The site on the toxin-antitoxin biofilm protein TabA, from Eubacteriales, posed a problem of mixed chemistry. Its strands displayed hydrophobic side chains among polar and basic ones, and the surrounding loops were rich in acids and amides. A binder had to cover the greasy patches while finding partners for the polar groups it shielded from water. All structures and outcomes described here were computed, and none was measured.

Target sequence: MITGSVLQENDYGYLTDRLNQAVRYLEEHDLSALEDGTYVIDGEDIYMMLQSFRVEAPIDAAYETHRKYIDIQYVLEGELELLIGNHSRFIPAGEYNAEQDVQFYEPRENDAHVILQKGEMAILFPEDAHKMICFPKTGETVRIRKAVVKVRV

Starting design, a minibinder of 66 residues: GSIYEFSEEEKEEYQEFLEEYGEYMGIDLDPGAEIANSLLFLSRYSPDKEVREKASELLNKILKNR

Each variant was made from the running best and compared with it, and its substitutions were carried forward only if it came out ahead. Substitutions always refer to the binder.

## Variant 1: I3→V

I3→V was predicted to be tolerated. In the binder's N-terminal loop, I3 had rested against target T38 and V40, whereas valine, one carbon smaller, held no steady contact. Elsewhere, the hydrogen bonds from binder E34 to target T38 and from binder N37 to the backbone of target L50 disappeared, as did an unfavorable approach of binder D30 to target D36. These changes may have partly offset one another. The starting design remained the running best.

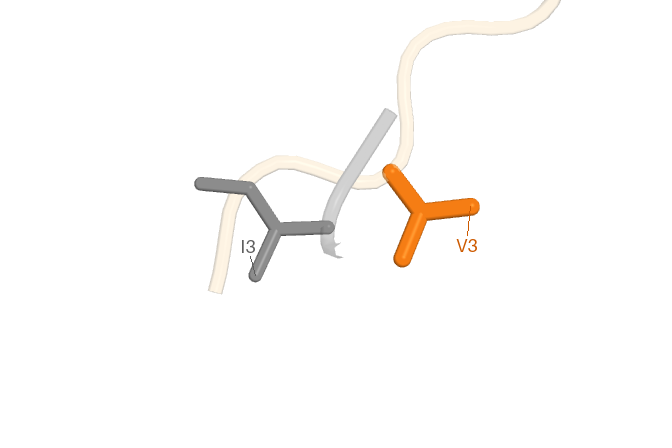
I3→V, with the old binder laid onto the new pose, the old side chain gray and the new one orange; target residues, blue in the close-ups, are too distant to be drawn here. Dashes in these pictures mark polar contacts in a single prediction; the description keeps to bonds found in a majority of the models.

## Variant 2: E34→D

E34→D gave a better predicted binder. The loop glutamate had hydrogen-bonded to target T38, and aspartate kept that bond while also packing against target G37. The charge was unchanged, so the likely advantage was length: a shorter, less flexible side chain could hold its carboxylate on the threonine and sit close to the strand, where glycine left room. D34 was carried forward in the new running best.

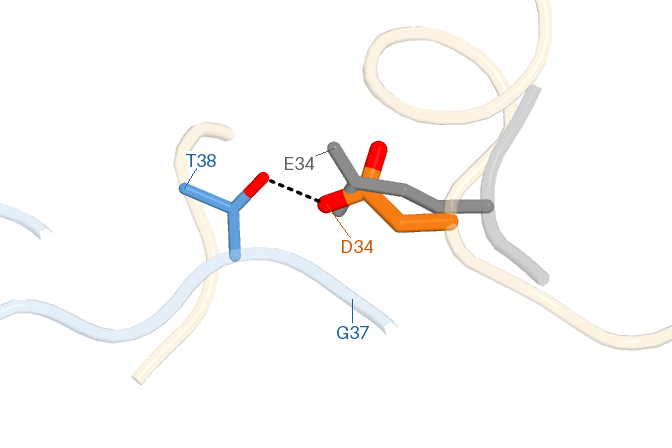
E34→D beside target G37 and T38.

## Variant 3: S2→N + L63→P

S2→N + L63→P produced a large predicted loss. Binder S2 had only grazed target T38 and V40, while L63, in the third helix, had packed against target E99 and Q100. The variant could not be placed reliably on the target, so there were no new contacts to read. Proline lacks the amide hydrogen that a helix uses, which made it a chemical suspect, but this pair alone could not separate the two effects. Neither substitution was kept.

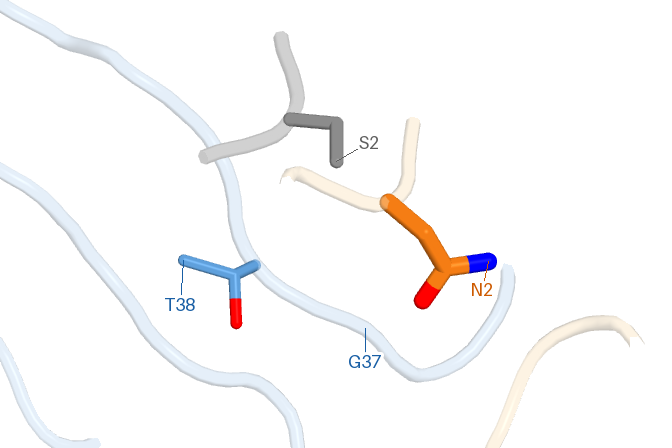
The S2→N substitution, with target G37 and T38.

## Variant 4: I27→V

The prediction was essentially unchanged by I27→V. In the running best, this strand isoleucine only brushed target R54 and I59, and valine made no lasting contact. Trimming so marginal a contact apparently cost little. The running best retained I27.

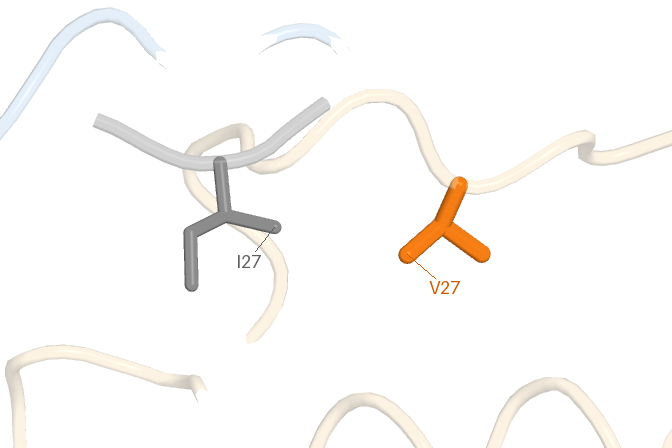
I27→V, with the old binder overlaid on the new pose and no target residue near enough to draw.

## Variant 5: D28→E

D28→E came out level in the prediction. Aspartate had packed against target R54 and formed a salt bridge with it. Glutamate instead paired with R54 through the backbone and brought its charge near the acidic target E56. Meanwhile, binder I3 gained a backbone hydrogen bond with target T38 and packing on Y39, and binder Y4 met target T38. Those additions may have balanced the poorer electrostatics. The substitution was not adopted.

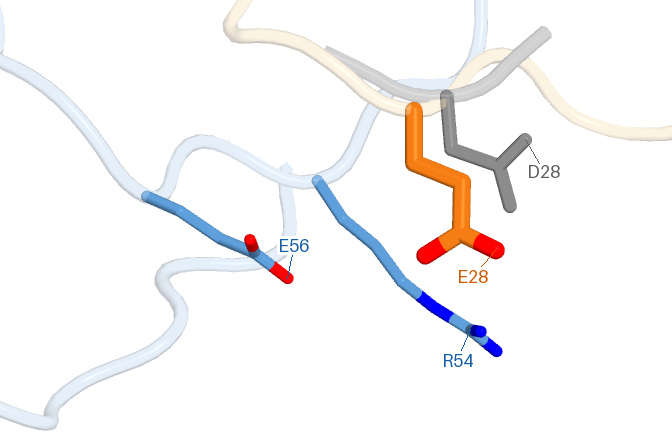
D28→E with target R54 and E56.

## Variant 6: G26→E

With G26→E, the design was expected to bind about as well as before. The loop glycine's backbone hydrogen bond with target E56 gave way to packing of glutamate on target A57, and binder I3 picked up target Y39. This looked like an even exchange, and the running best stood.

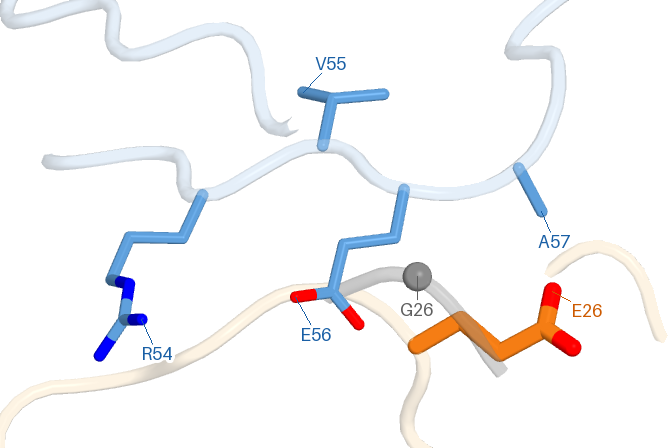
G26→E alongside target R54, V55, E56 and A57.

## Variant 7: Y45→F

Y45→F was predicted to be damaging. From the second helix, tyrosine had packed against target I59 and M132 and hydrogen-bonded to target K146. Phenylalanine preserved that packing and also contacted target F53, but had no hydroxyl to offer the lysine. The loss suggested that this patch needed a polar tip as well as a ring, perhaps because a partly covered lysine is costly to leave without a partner. Y45 stayed.

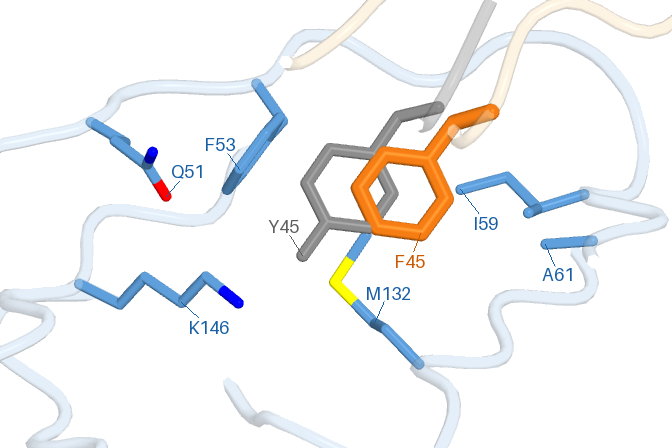
Y45→F among target Q51, F53, I59, A61, M132 and K146.

## Variant 8: G26→F + S56→Q

G26→F + S56→Q came out behind in the prediction. Phenylalanine packed on target A57, replacing glycine's backbone bond with target E56. In the third helix, S56 had hydrogen-bonded to target Q100 through both backbone and side chain; glutamine kept only the side-chain interaction and leaned on target F104.

New contacts from binder G1, P47 and R52, to target T38, A57 and A61 respectively, did not make up the difference. Since G26→E had made a similar trade without penalty, position 56 was the likelier cause, although a bulky ring at 26 could not be cleared. Both substitutions were dropped.

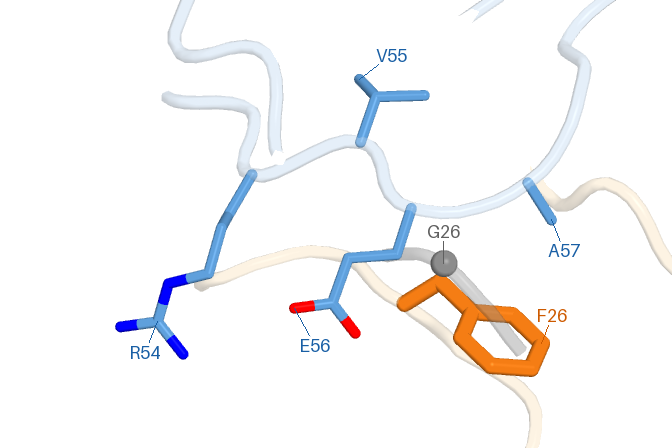
The G26→F substitution near target R54, V55, E56 and A57.

## Variant 9: S56→N

S56→N was a poorer predicted binder. Asparagine still hydrogen-bonded to target Q100, but the bond from the binder backbone was lost, just as with glutamine. A plausible reading of both variants was that the small serine let Q100 approach the helix closely, while larger amides held it away. The running best kept S56.

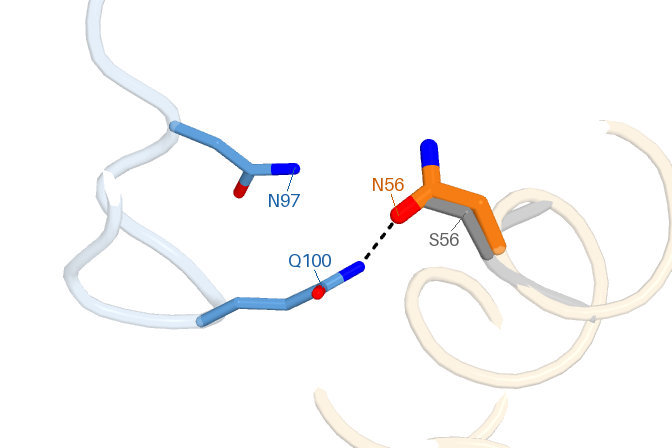
S56→N with target N97 and Q100.

## Variant 10: G1→W

G1→W brought neither a predicted gain nor a loss. The terminal glycine had made glancing contact with target T38, Y39 and V40, and tryptophan merely skimmed V40. A large hydrophobic group on a probably mobile chain end seemed to find nowhere to settle, and it was not retained.

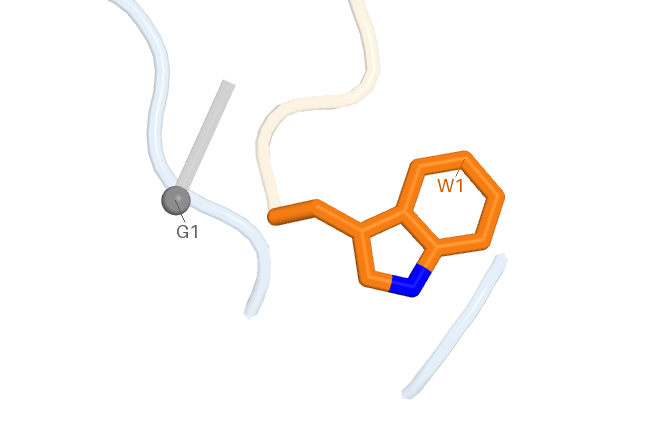
G1→W, with the old binder superimposed on the new pose and no target residue within drawing range.

## Variant 11: I27→Y

I27→Y was predicted to be neutral. Tyrosine touched target R54 and I59 as lightly as isoleucine had. Taken with the valine variant, this suggested that side-chain size mattered little here. The running best was unchanged.

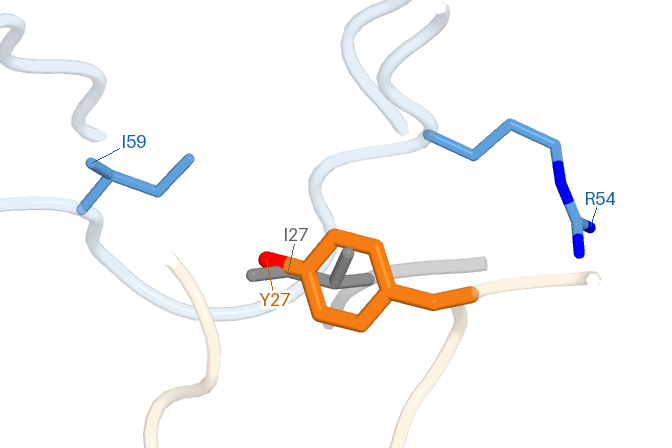
I27→Y with target R54 and I59.

## Variant 12: D34→H + N60→A

D34→H + N60→A was expected to be a far weaker binder. Binder D34 had engaged target G37 and T38, and binder N60 had hydrogen-bonded to target N97 and Q100. No trustworthy bound arrangement emerged for the variant. Histidine replaced a compact acid with a ring, and alanine removed an amide, so separate polar anchors may have failed together. Their shares of the loss could not be resolved, and the pair was discarded.

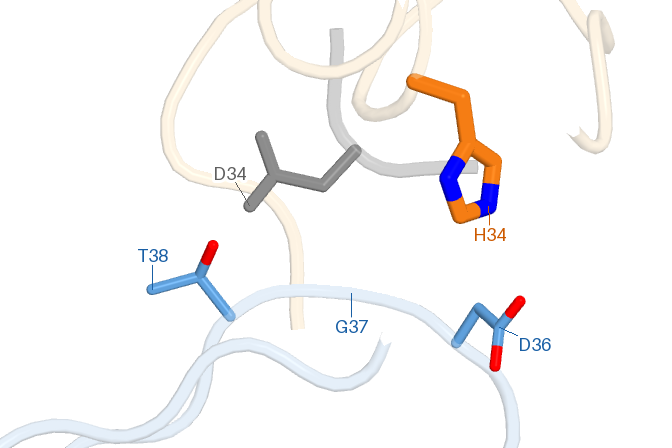
The D34→H substitution beside target D36, G37 and T38.

## Variant 13: I27→L + A33→T

The prediction placed I27→L + A33→T about even with the running best. Leucine retained a faint contact with target R54 and lost the one with I59. Binder A33 had just reached target D36, while threonine had no consistent partner. Both positions appeared peripheral, and neither change was carried forward.

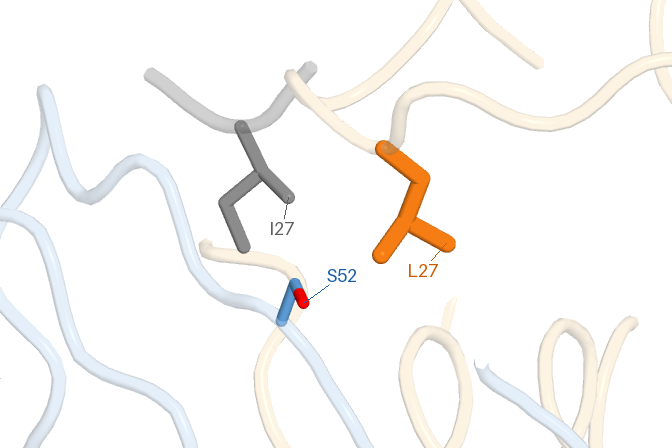
The I27→L substitution and target S52, with the old binder laid onto the new pose.

## Variant 14: S2→N

On its own, S2→N was predicted to be tolerated. Serine had lightly touched target T38 and V40, and asparagine grazed only T38. This pointed to L63→P as the main source of the large loss in variant 3, whether through a distorted helix, lost leucine packing or both. The running best kept S2.

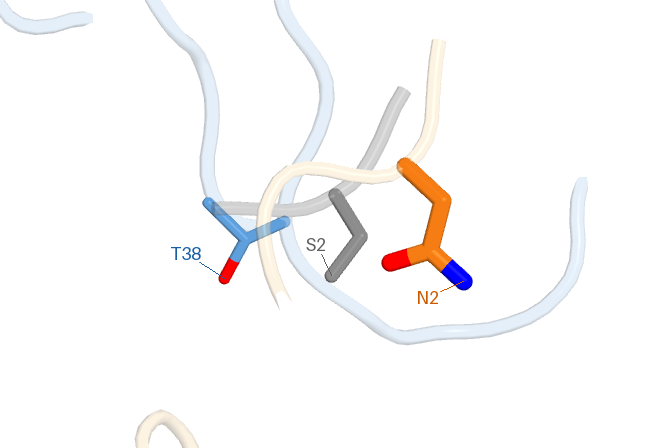
S2→N next to target T38.

## Variant 15: F41→I

F41→I produced a large predicted gain. Phenylalanine, in the second helix, had packed against target F53; isoleucine contacted both F53 and Q51. Elsewhere, binder I27 reached target F53 and binder I3 formed a backbone hydrogen bond with target T38, although binder D28 now lay near the like charge of target E56.

The smaller, branched side chain may have fitted the strand surface better than a rigid ring, allowing neighboring parts of the binder to settle. I41 joined D34 in the running best.

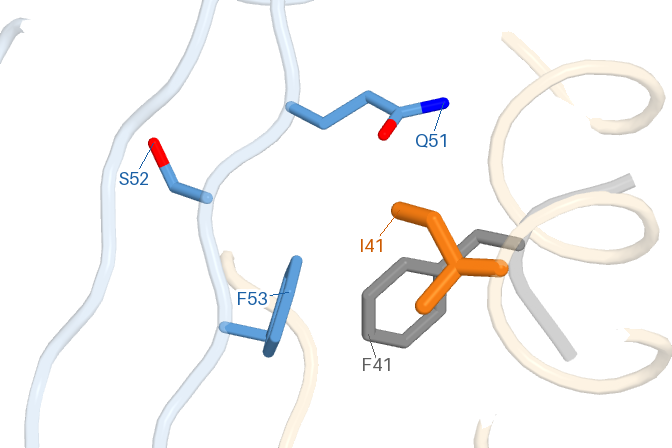
F41→I against target Q51, S52 and F53.

## Variant 16: D28→V

D28→V left predicted binding about where it was. Valine preserved the backbone hydrogen bond and packing with target R54, and replaced the repulsion from target E56 with a packing contact. The chemistry looked favorable, and the contacts did not explain the lack of a gain. The running best did not change.

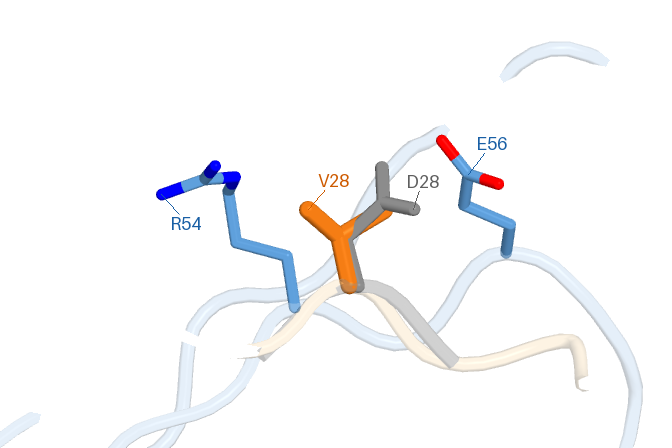
D28→V with target R54 and E56.

## Variant 17: L40→S

L40→S came out roughly level in the prediction. Leucine had packed on target M49, whereas serine only skirted M49 and Q51. Binder I27 gained packing against target I59, which may have compensated, or the methionine contact may simply have contributed little. L40 remained in the running best.

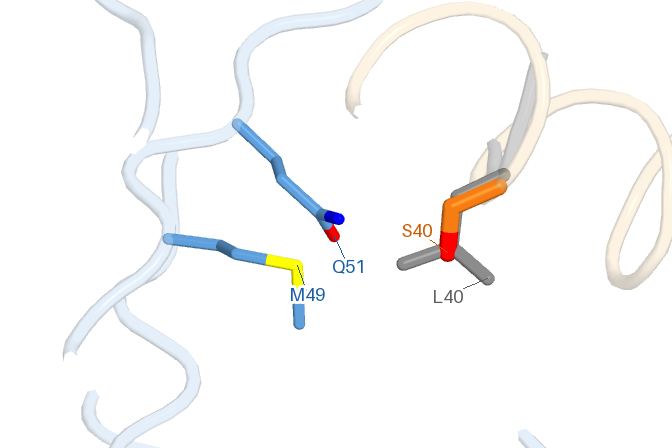
L40→S near target M49 and Q51.

## Variant 18: D28→V + P47→K

D28→V + P47→K was predicted to be advantageous. Valine again kept the backbone bond and packing with target R54 while removing an acid from beside target E56. The loop proline had been at the edge of contact with target A57 and P58, and lysine packed on A57.

Because D28→V alone had been neutral, the gain probably came from P47→K, either by itself or together with valine. Lysine formed no salt bridge, so its long aliphatic stem or a more flexible loop offered the likelier explanation. Both substitutions were kept.

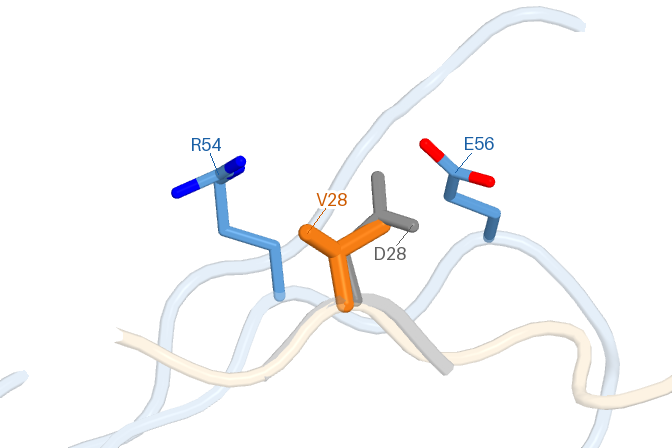
The D28→V substitution of this pair, with target R54 and E56.

## The resulting design

The overall best was variant 18, which differed from the start by D28→V + E34→D + F41→I + P47→K. It was a far better predicted binder than the starting design, and its interface was modelled with confidence.

Final sequence: GSIYEFSEEEKEEYQEFLEEYGEYMGIVLDPGADIANSLLILSRYSKDKEVREKASELLNKILKNR

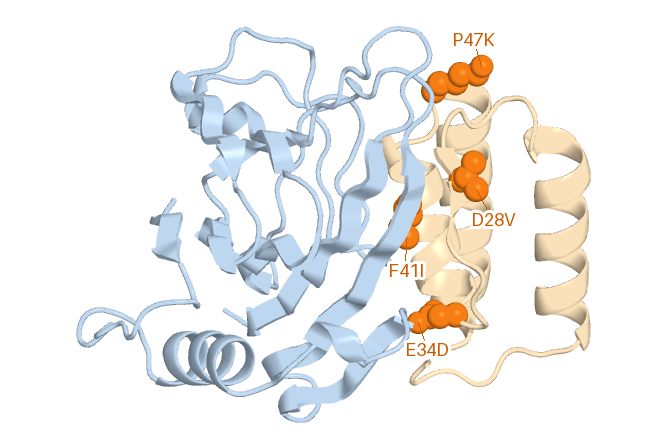
The whole final complex, with the target pale blue, the binder pale orange and the side chains that differ from the start shown as orange spheres.

## What the target wanted

At the center of the interface, the predictions favored a branched aliphatic side chain at binder position 41, against target Q51 and F53. Beside it they favored tyrosine at 45, whose ring covered target F53, I59 and M132 while its hydroxyl met K146. Short polar residues were preferred at the flanking anchors: aspartate at 34 for target G37 and T38, and serine at 56 for target Q100. Lysine at 47, against target A57, was favored in the company of valine at 28, which paired with the backbone of target R54 without presenting a negative charge to E56.

Other modelled contacts were never tested singly. Binder N37 hydrogen-bonded to target L50 and Q51, binder R44 formed a salt bridge with target E64 and a hydrogen bond with Q100, and binder D30 paired with target R54 and R143. In the third helix, N60 offered an amide to target N97 and Q100, and binder L63 lay against target E99 and Q100.

The substitutions tried at binder positions 1, 3, 27, 33 and 40 made little predicted difference, as did S2→N and G26→E alone. The predictions argued against removing the hydroxyl at 45, putting a larger amide at 56 or restoring phenylalanine at 41. They also disfavored histidine at 34 together with alanine at 60 and, by inference, proline at 63. Overall, they favored close-fitting side chains that preserved the hydrogen bonds around the hydrophobic patch.